Interviewer: The target is a leucine rich repeat-containing protein from Ruminococcus albus: MPSSLRELSAGAFANTSIKEIELPEGMTKIDDFAFAFSYQLEKVTLPDSIEEIDEGAFYSCPKLKEINVPEGLKKIRSNAFVKSGLSDEQKQAFFDKAEEVK

The starting antibody Fv, numbered sequentially along each chain, is: VH: QVQLVQSGAEVKKPGSSVKVSCKASGGSIKDYIISWVRQAPGQGLEWMGGIILLFGRTNYAQKFQGRVTITADESTSTAYMELSSLRSEDTAVYYCARLYDYDEDDDEPGALALDIWGQGTTVTVSS VL: QSALTQPASVSASPGQSITISCTGTSSDIGGSNSVSWYQQHPGKAPKLLIFDVSKRASGVSHRFSGSKSGNTASLTISGLQAEDEADYYCSSRAGKIAVVFGTGTKVTVL

This is the structural model for those sequences.
């Protein structure tokens, strides 16, 4: 798999109306602002291969309420879910799982 | 209620730099997104770049990458745009504007729009 | 990032309705991206009229309306008045916080 297919860049989803997305197995990183301003996004299924969730990855996703914590999560930025629809408990589950929270 | 007030007009020589300020009245800009847009005489609007103050993150139009630097000072509620290596074609009015995140309407999609604009700063580049 | 295409000028008599088109691609206008419209009188800063395709900004007359079909957004000004003589720009999001503007339309009230 090319390395560009293992990381989700912000440009890939800037202009989408998707409400639900399942990311493919083998992805390791959600890049900074990858889903930022995804106003329609309600559900994201992350493969367990995800190791990193970067700055503002889900910034201003107000309808996002369903997202799983990937088993492989190692690093996450504390601001990844700012202005998302996730509860504090949901966000904390990510922070508890990650080896490093910044 | 909120106003963006820009610094005054500048006359510059080719090869120099200009730094334009944009001060918000009426409160903190901590959660603002500030964009910079220019307009050459008789021409349309052109987005140059912006800054998400909450993250300190900048985003620049490819055309200006390497020549533009956008910064902000939260303590003075002021954003800045610096354009270097000026040429005559950089003669324009430079606007700052707030990109507002309409993200809280339960029944409708959100949106981004430039809801508040500064008065503009004329920069003239001549030999 | 290509500018969105607008007619260079549109003119009509007071009281008539005009429509200004804004044509892009499926990745800007045609996607779920919001479209905004700005009015600019000579020597003045732009003013937000319409955001999210069809929503009027606070204080904007109901004579202004917006719509979108396919890759084309439209601004309609009904009951045209002398004060509507200005330049009009559409815009769409071009990723993250980037904005792309239309080429601009000069409206002349005859």
């Amino acid at each position: 798999m090319p390395s560009s297919l293992r990381e989700l860049s912000a440009g890939a989803f800037a202009n989408t109306s998707i409400k639900e997305i399942e990311l493919p197995e083998g992805m390791t990183k959600i890049d900074d602002f990858a889903f930022a301003f995804s106003y329609q996004l309600e559900k994201v299924t992350l493969p367990d291969s995800i190791e990193e969730i970067d700055e503002g990855a889900f910034y201003s996703c107000p309808k996002l309420k369903e997202i799983n914590v990937p088993e492989g999560l190692k690093k996450i930025r504390s601001n990844a879910f700012v202005k998302s629809g996730l509860s504090d408990e949901q966000k904390q589950a990510f922070f508890d799982k990650a080896e490093e929270v910044k | 209620q909120v106003q963006l007030v820009q610094s005054g007009a500048e006359v510059k020589k080719p090869g120099s730099s200009v730094k334009v300020s944009c001060k918000a009245s009426g409160g903190s800009i901590k959660d603002y997104i500030i964009s910079w847009v220019r307009q050459a005489p008789g021409q349309g609007l052109e987005w140059m770049g912006g800054i998400i103050l909450l993250f300190g993150r900048t985003n620049y139009a490819q055309k200006f990458q390497g020549r533009v630097t956008i910064t902000a000072d939260e303590s003075t509620s002021t954003a800045y745009m610096e354009l270097s290596s000026l040429r005559s074609e950089d003669t324009a009015v430079y606007y700052c504007a707030r990109l507002y995140d309409y993200d809280e309407d339960d029944d409708e999609p959100g949106a981004l729009a430039l809801d508040i604009w500064g008065q503009g700063t004329t920069v003239t580049v001549s030999s | 990032q290509s500018a969105l295409t607008q007619p260079a000028s549109v003119s009509a008599s007071p009281g008539q309705s005009i429509t200004i088109s804004c044509t892009g691609t499926s990745s800007d206008i045609g996607g779920s991206n919001s479209v905004s419209w700005y009015q600019q009188h000579p020597g003045k800063a732009p003013k937000l009229l319409i955001f999210d395709v069809s929503k009027r900004a606070s204080g904007v007359s109901h004579r202004f309306s917006g719509s979108k079909s396919g890759n084309t957004a439209s601004l309609t000004i009904s009951g045209l008045q002398a004060e509507d003589e200005a330049d009009y720009y559409c815009s769409s999001r071009a990723g993250k916080i980037a904005v792309v503007f239309g080429t601009g339309t000069k409206v002349t009230v005859l």

Designer: Every structure and binding outcome here is predicted, and none is measured.

Interviewer: What does the substitution VL R93I, in CDR-L3, do?

Designer: It comes out ahead in the prediction and becomes the reference. The arginine hydrogen-bonds to the backbone of target A14, whereas isoleucine rests against target N15. VL G95 and K96 gain backbone hydrogen bonds to N15, so the loop may sit better, and VH L54 meets target Y59.

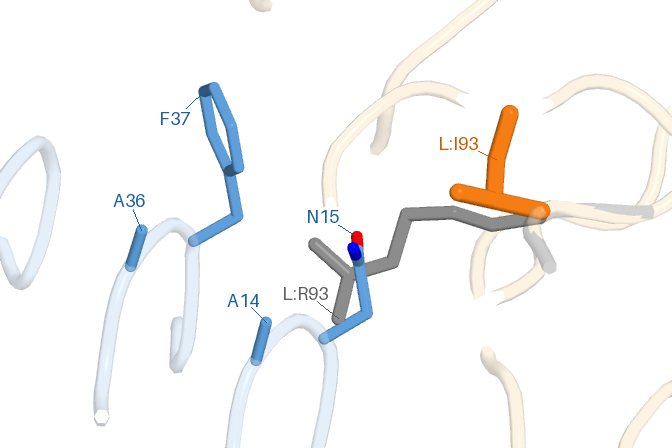
VL R93I near target A14 and N15, with the old side chain gray, the new one orange and target residues blue. Here and below, any dashes link polar atoms that lie close in one sampled model; the text counts only contacts that most of the models share.

Interviewer: What about VH D101T in CDR-H3, VL N33G in CDR-L1 and VL K96F in CDR-L3?

Designer: Predicted affinity is lower. Threonine keeps contact with target Y39 but gives up the aspartate's hydrogen bonds to Y39 and S60 and its salt bridge to K83. VL F96 still meets target F33, without the backbone bond to N15, while VL N33 had little contact to lose. The polar losses may explain it, though no substitution is isolated.

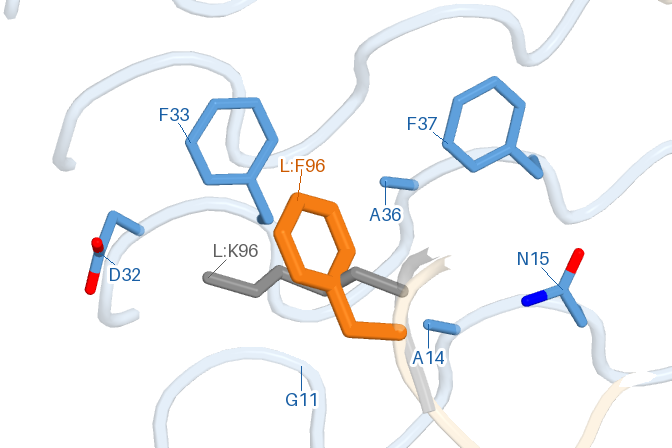
VL K96F with target N15, F33 and F37.

Interviewer: And VH Y102N, E108D and G110P, all in CDR-H3?

Designer: The modelled interaction gets weaker. The old residues only graze target Y39 or K63, and afterwards just the proline brushes Y39. Such marginal contacts explain little; altered loop shape is a possibility.

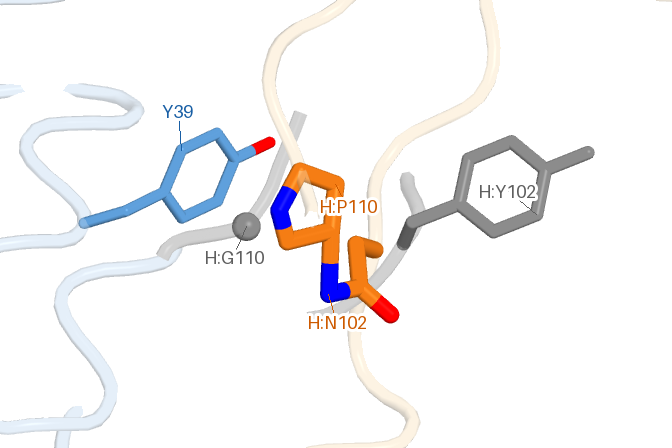
VH G110P and Y102N beside target Y39.

Interviewer: Suppose VH R57K in CDR-H2 joins VH G110L and VL G95A?

Designer: That variant is a poorer predicted binder. Lysine preserves the salt bridge to target D32 and contact with F33, but loses the bridge to E55. VH L110 stays peripheral. Backbone bonds from VL 95 and 96 to target N15 disappear, as does VH D103's bridge to target K83, so the cost may be spread out.

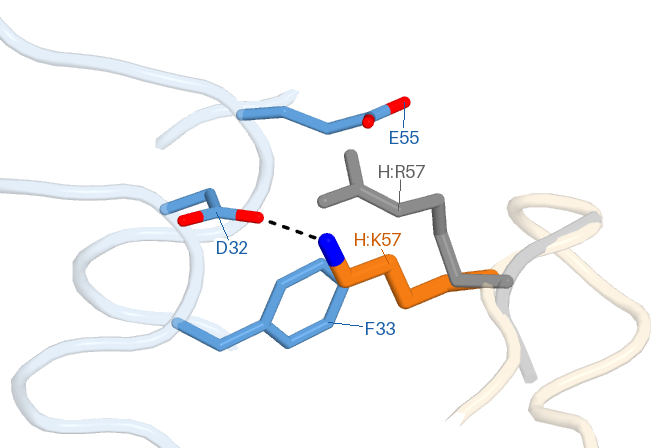
VH R57K with target D32, F33 and E55.

Interviewer: How do VH F55V in CDR-H2 and VH G110Y and L112F in CDR-H3 fare?

Designer: They fall behind in the prediction. The VH F55 ring lies against target F33, E55, G56, Y59 and N79. Valine keeps Y59 and N79 and adds V82, but seems too small to cover the patch. VH F112 retains target F37 and adds N15, while VH Y110 only skims target Y39.

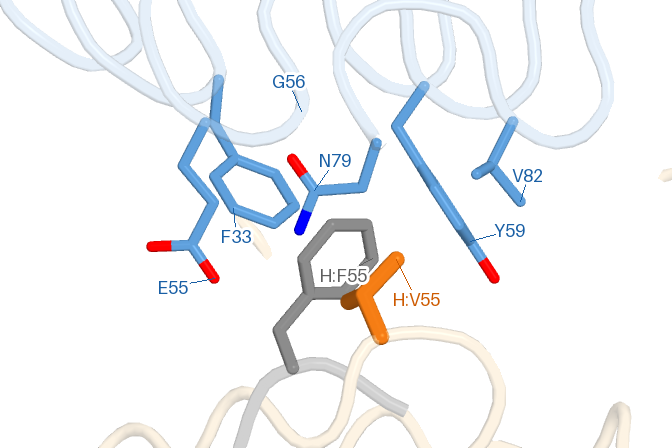
VH F55V among target F33, E55, G56, Y59 and N79.

Interviewer: What happens with VH G110S and VL K96L?

Designer: Predicted affinity is higher, and this is the new reference. Lysine touched target F33 and made a backbone bond to N15; leucine instead nestles against A14, F33 and F37. A hydrophobic side chain plausibly suits those rings, even though VH D101 loses its hydrogen bond to target Y39. Serine remains marginal like the glycine, but I cannot separate their contributions.

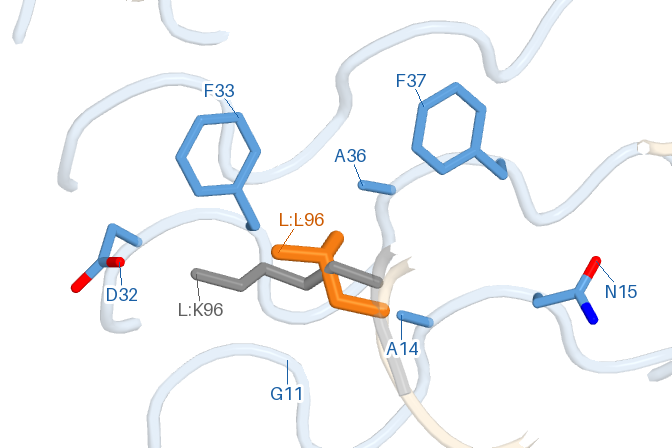
VL K96L with target A14, F33 and F37.

Interviewer: What comes of VH D101N with VL N33D?

Designer: The prediction is about level, so the reference stays. Asparagine keeps the hydrogen bond to target S60, adds one to Y39 and touches F37. VL D33 merely brushes target S17. A negative charge at VH 101 looks dispensable here.

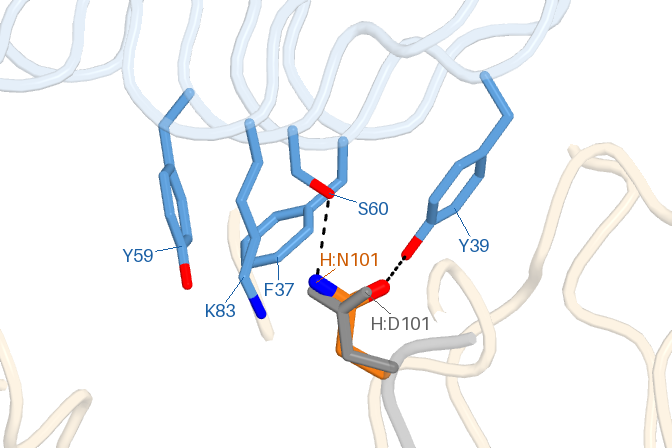
VH D101N with target F37, Y39 and S60.

Interviewer: And VH F55I with VH S110I?

Designer: The modelled interaction gets much weaker. Isoleucine at VH 55 contacts target F33, Y59 and V82 but abandons E55, G56 and N79, and neighbouring VH L54 shifts off Y59. VH I110 gains a backbone hydrogen bond to target Y39, which evidently does not rescue the pair.

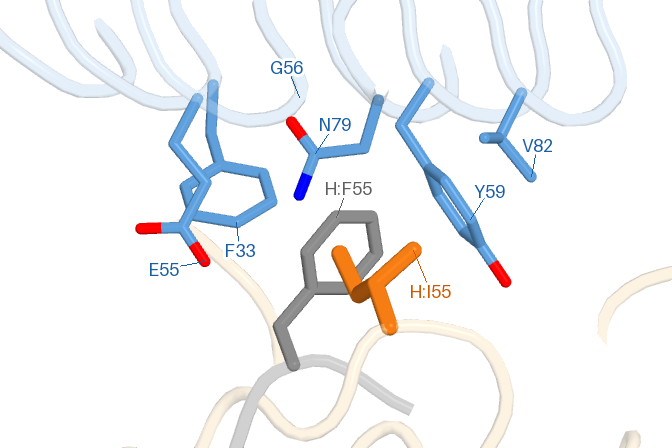
VH F55I among target F33, G56, Y59, N79 and V82.

Interviewer: What does VH R57H do alone?

Designer: Predicted affinity is essentially unchanged, and it is not kept. Histidine loses the salt bridge to target D32 but stays against F33, while VL G95 regains its backbone bond to target N15. Either the bridge matters little or that gain offsets it.

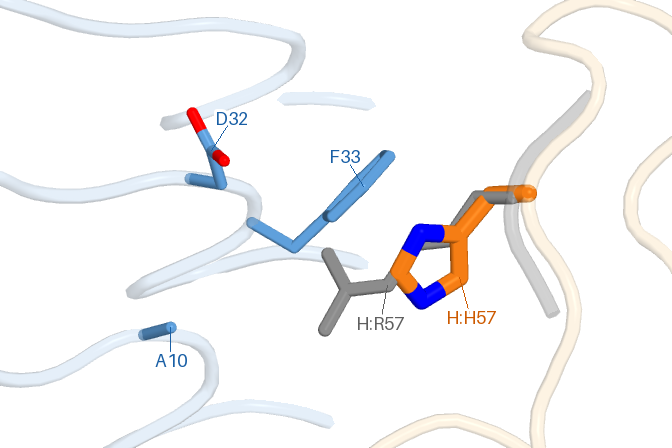
VH R57H with target D32 and F33.

Interviewer: How about VL S34Q in CDR-L1?

Designer: It ties by the score, leaving the reference in place. Serine's hydrogen bond to target N15 gives way to glutamine leaning on Y39, and VH D101 also bonds to Y39. It looks like an even trade.

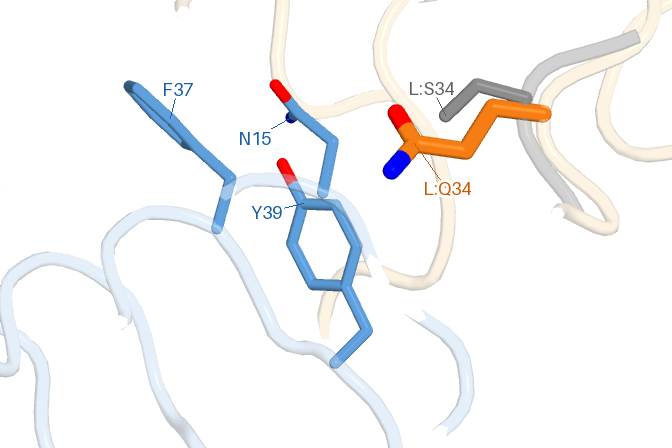
VL S34Q with target N15 and Y39.

Interviewer: Take VH I52L and F55I in CDR-H2, with VL G95F.

Designer: That combination is inferior by the score. VH 52 moves from target F37 to F33 and Y59, and VH I55 lacks the ring's contacts with target E55 and G56. VL F95 reaches target A10, G11 and F33, but VL L96 loses F37. Thinner coverage of F37 and the missing VH ring could both contribute.

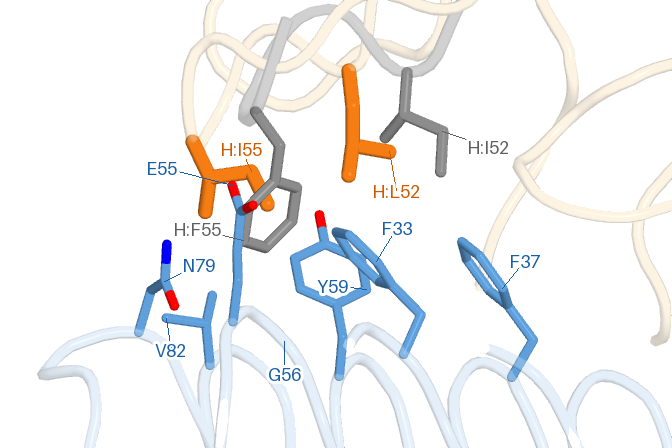
VH F55I and I52L with target F33, F37 and Y59.

Interviewer: What about VH F55Y, A111Y and L112W?

Designer: Predicted affinity is far lower. VH Y55 keeps the phenylalanine's contacts and hydrogen-bonds to the backbone of target N79. VH W112 holds target F37 and Y39 and bonds to N15, while VH 111 loses its faint touch on Y39. These contacts do not explain the drop, although the added bulk might strain CDR-H3.

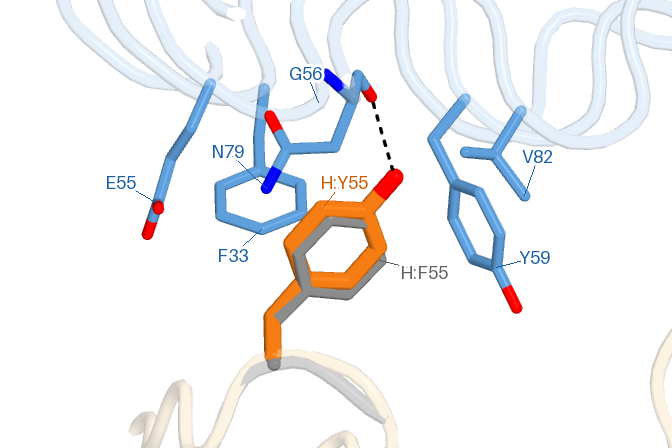
VH F55Y among target F33, Y59 and N79.

Interviewer: And VH Y102K with VL N33P and L96R?

Designer: This comes out far behind in the prediction. Arginine at VL 96 touches target G11 and F33, surrendering leucine's contacts with A14 and F37. VL P33 gains target N15, and VH 102 stays clear of the target. I suspect the charge beside those aromatic rings, but it is not isolated.

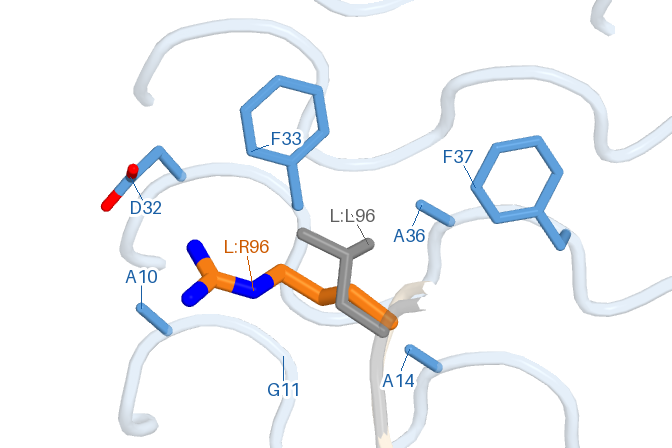
VL L96R with target G11, A14, F33 and F37.

Interviewer: Where do VH L54Y in CDR-H2 and VL S34D land?

Designer: About even in the prediction, and neither carries forward. Tyrosine swaps target Y59 for V82, while aspartate preserves serine's hydrogen bond to target N15. Both positions appear to have some latitude.

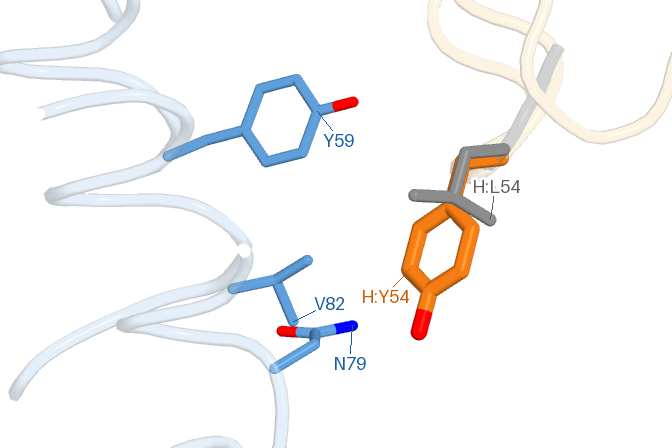
VH L54Y with target Y59 and V82.

Interviewer: What does VH F55I do by itself?

Designer: It makes a poorer predicted binder. Contacts with target E55, G56 and N79 vanish again, suggesting that a branched side chain cannot cover this surface as the flat ring does. The earlier pairing fell further, so VH S110I probably added its own cost.

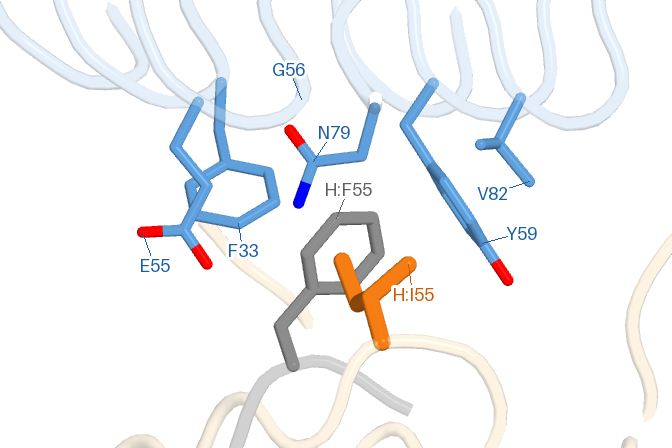
VH F55I with target E55, G56, Y59 and N79.

Interviewer: And VL I97F, in CDR-L3?

Designer: The modelled interaction weakens. Isoleucine sits against target F37, whereas phenylalanine finds no lasting contact. The larger, rigid ring presumably does not fit there, and a hydrogen bond gained between VH D101 and target Y39 fails to compensate.

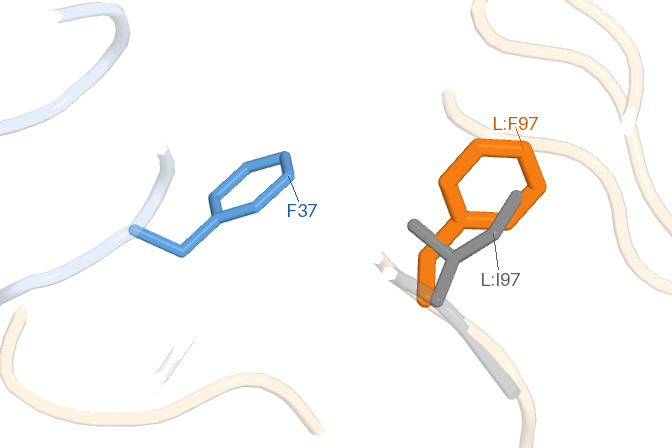
VL I97F beside target F37.

Interviewer: What about VH D101N and A113H, with VL A94I?

Designer: This variant is superior by the score and becomes the reference. Asparagine retains the hydrogen bond to target S60, and neither VH 113 nor VL 94 steadily touches the target, before or after. Elsewhere, VH D31 gains a salt bridge to target K83, and VH I52 reaches target Y59. The benefit may be indirect, through loop positioning, with no single substitution clearly responsible.

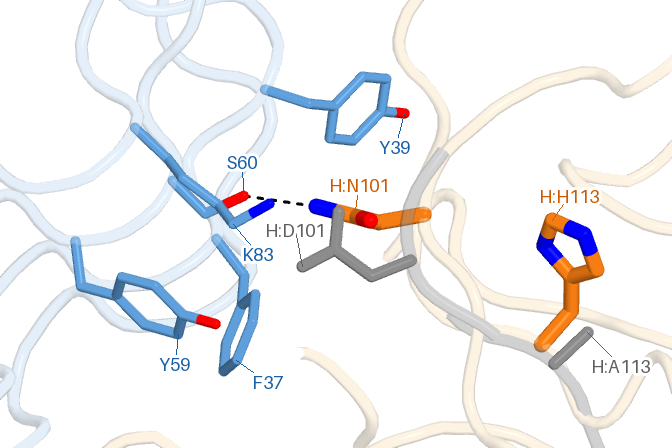
VH D101N with target Y39, S60 and K83.

Interviewer: How does VH D31I in CDR-H1 fare with VH F55V?

Designer: Predicted affinity is lower. Isoleucine cannot form the salt bridge and only grazes target K83, while valine retains just target F33 and Y59 from the ring's patch. Both losses plausibly count.

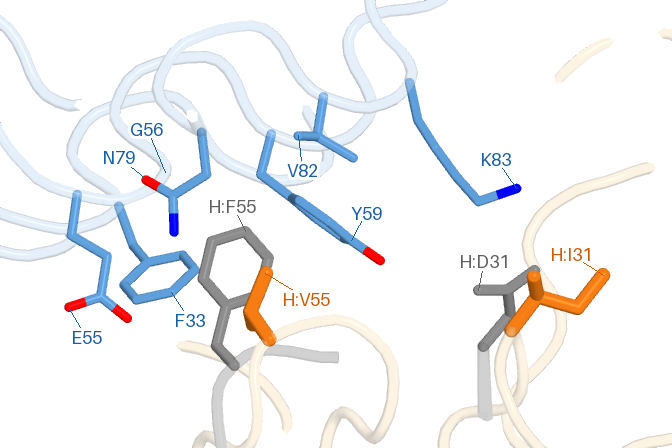
VH F55V and D31I with target F33, Y59 and K83.

Interviewer: Which design is best overall?

Designer: The one carrying VH D101N, G110S and A113H with VL R93I, A94I and K96L. It is a far better predicted binder than the start, with a confidently modelled interface.

Its sequence is: VH: QVQLVQSGAEVKKPGSSVKVSCKASGGSIKDYIISWVRQAPGQGLEWMGGIILLFGRTNYAQKFQGRVTITADESTSTAYMELSSLRSEDTAVYYCARLYNYDEDDDEPSALHLDIWGQGTTVTVSS VL: QSALTQPASVSASPGQSITISCTGTSSDIGGSNSVSWYQQHPGKAPKLLIFDVSKRASGVSHRFSGSKSGNTASLTISGLQAEDEADYYCSSIIGLIAVVFGTGTKVTVL

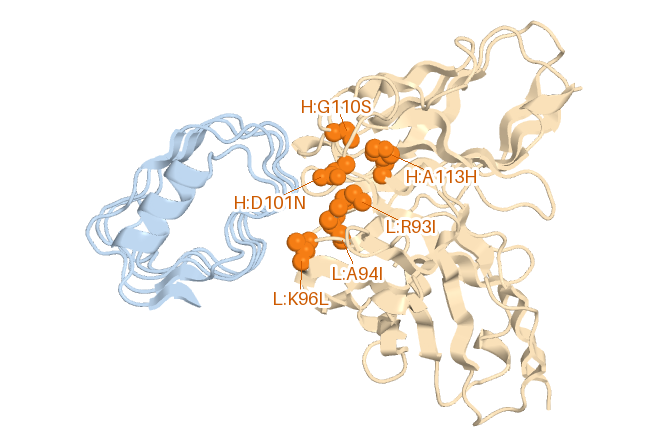
The final complex, with the target pale blue, the binder pale orange and side chains that differ from the start as orange spheres.

Interviewer: What does this target want from a binder?

Designer: The predictions favor hydrophobic cover for its exposed aromatic residues. Phenylalanine at VH 55 spans the patch from target F33 to N79, with VH I52 and L54 also on Y59. Aliphatic side chains at VH 33, 52 and 112 and VL 96 and 97 surround target F37, while VH P109 and A111 meet target Y39.

Around that core, they favor a VH 101 side chain that hydrogen-bonds to target S60, aspartate at VH 31 facing target K83, and a CDR-L3 backbone that bonds to target N15, with isoleucine preferred over arginine at VL 93. VH 57 takes arginine or histidine against target F33.

They argue against isoleucine at VH 55 and phenylalanine at VL 97. Less certainly, since these came in combinations, they disfavor valine at VH 55, positive charge at VL 96 and bulky residues at VH 110 to 112.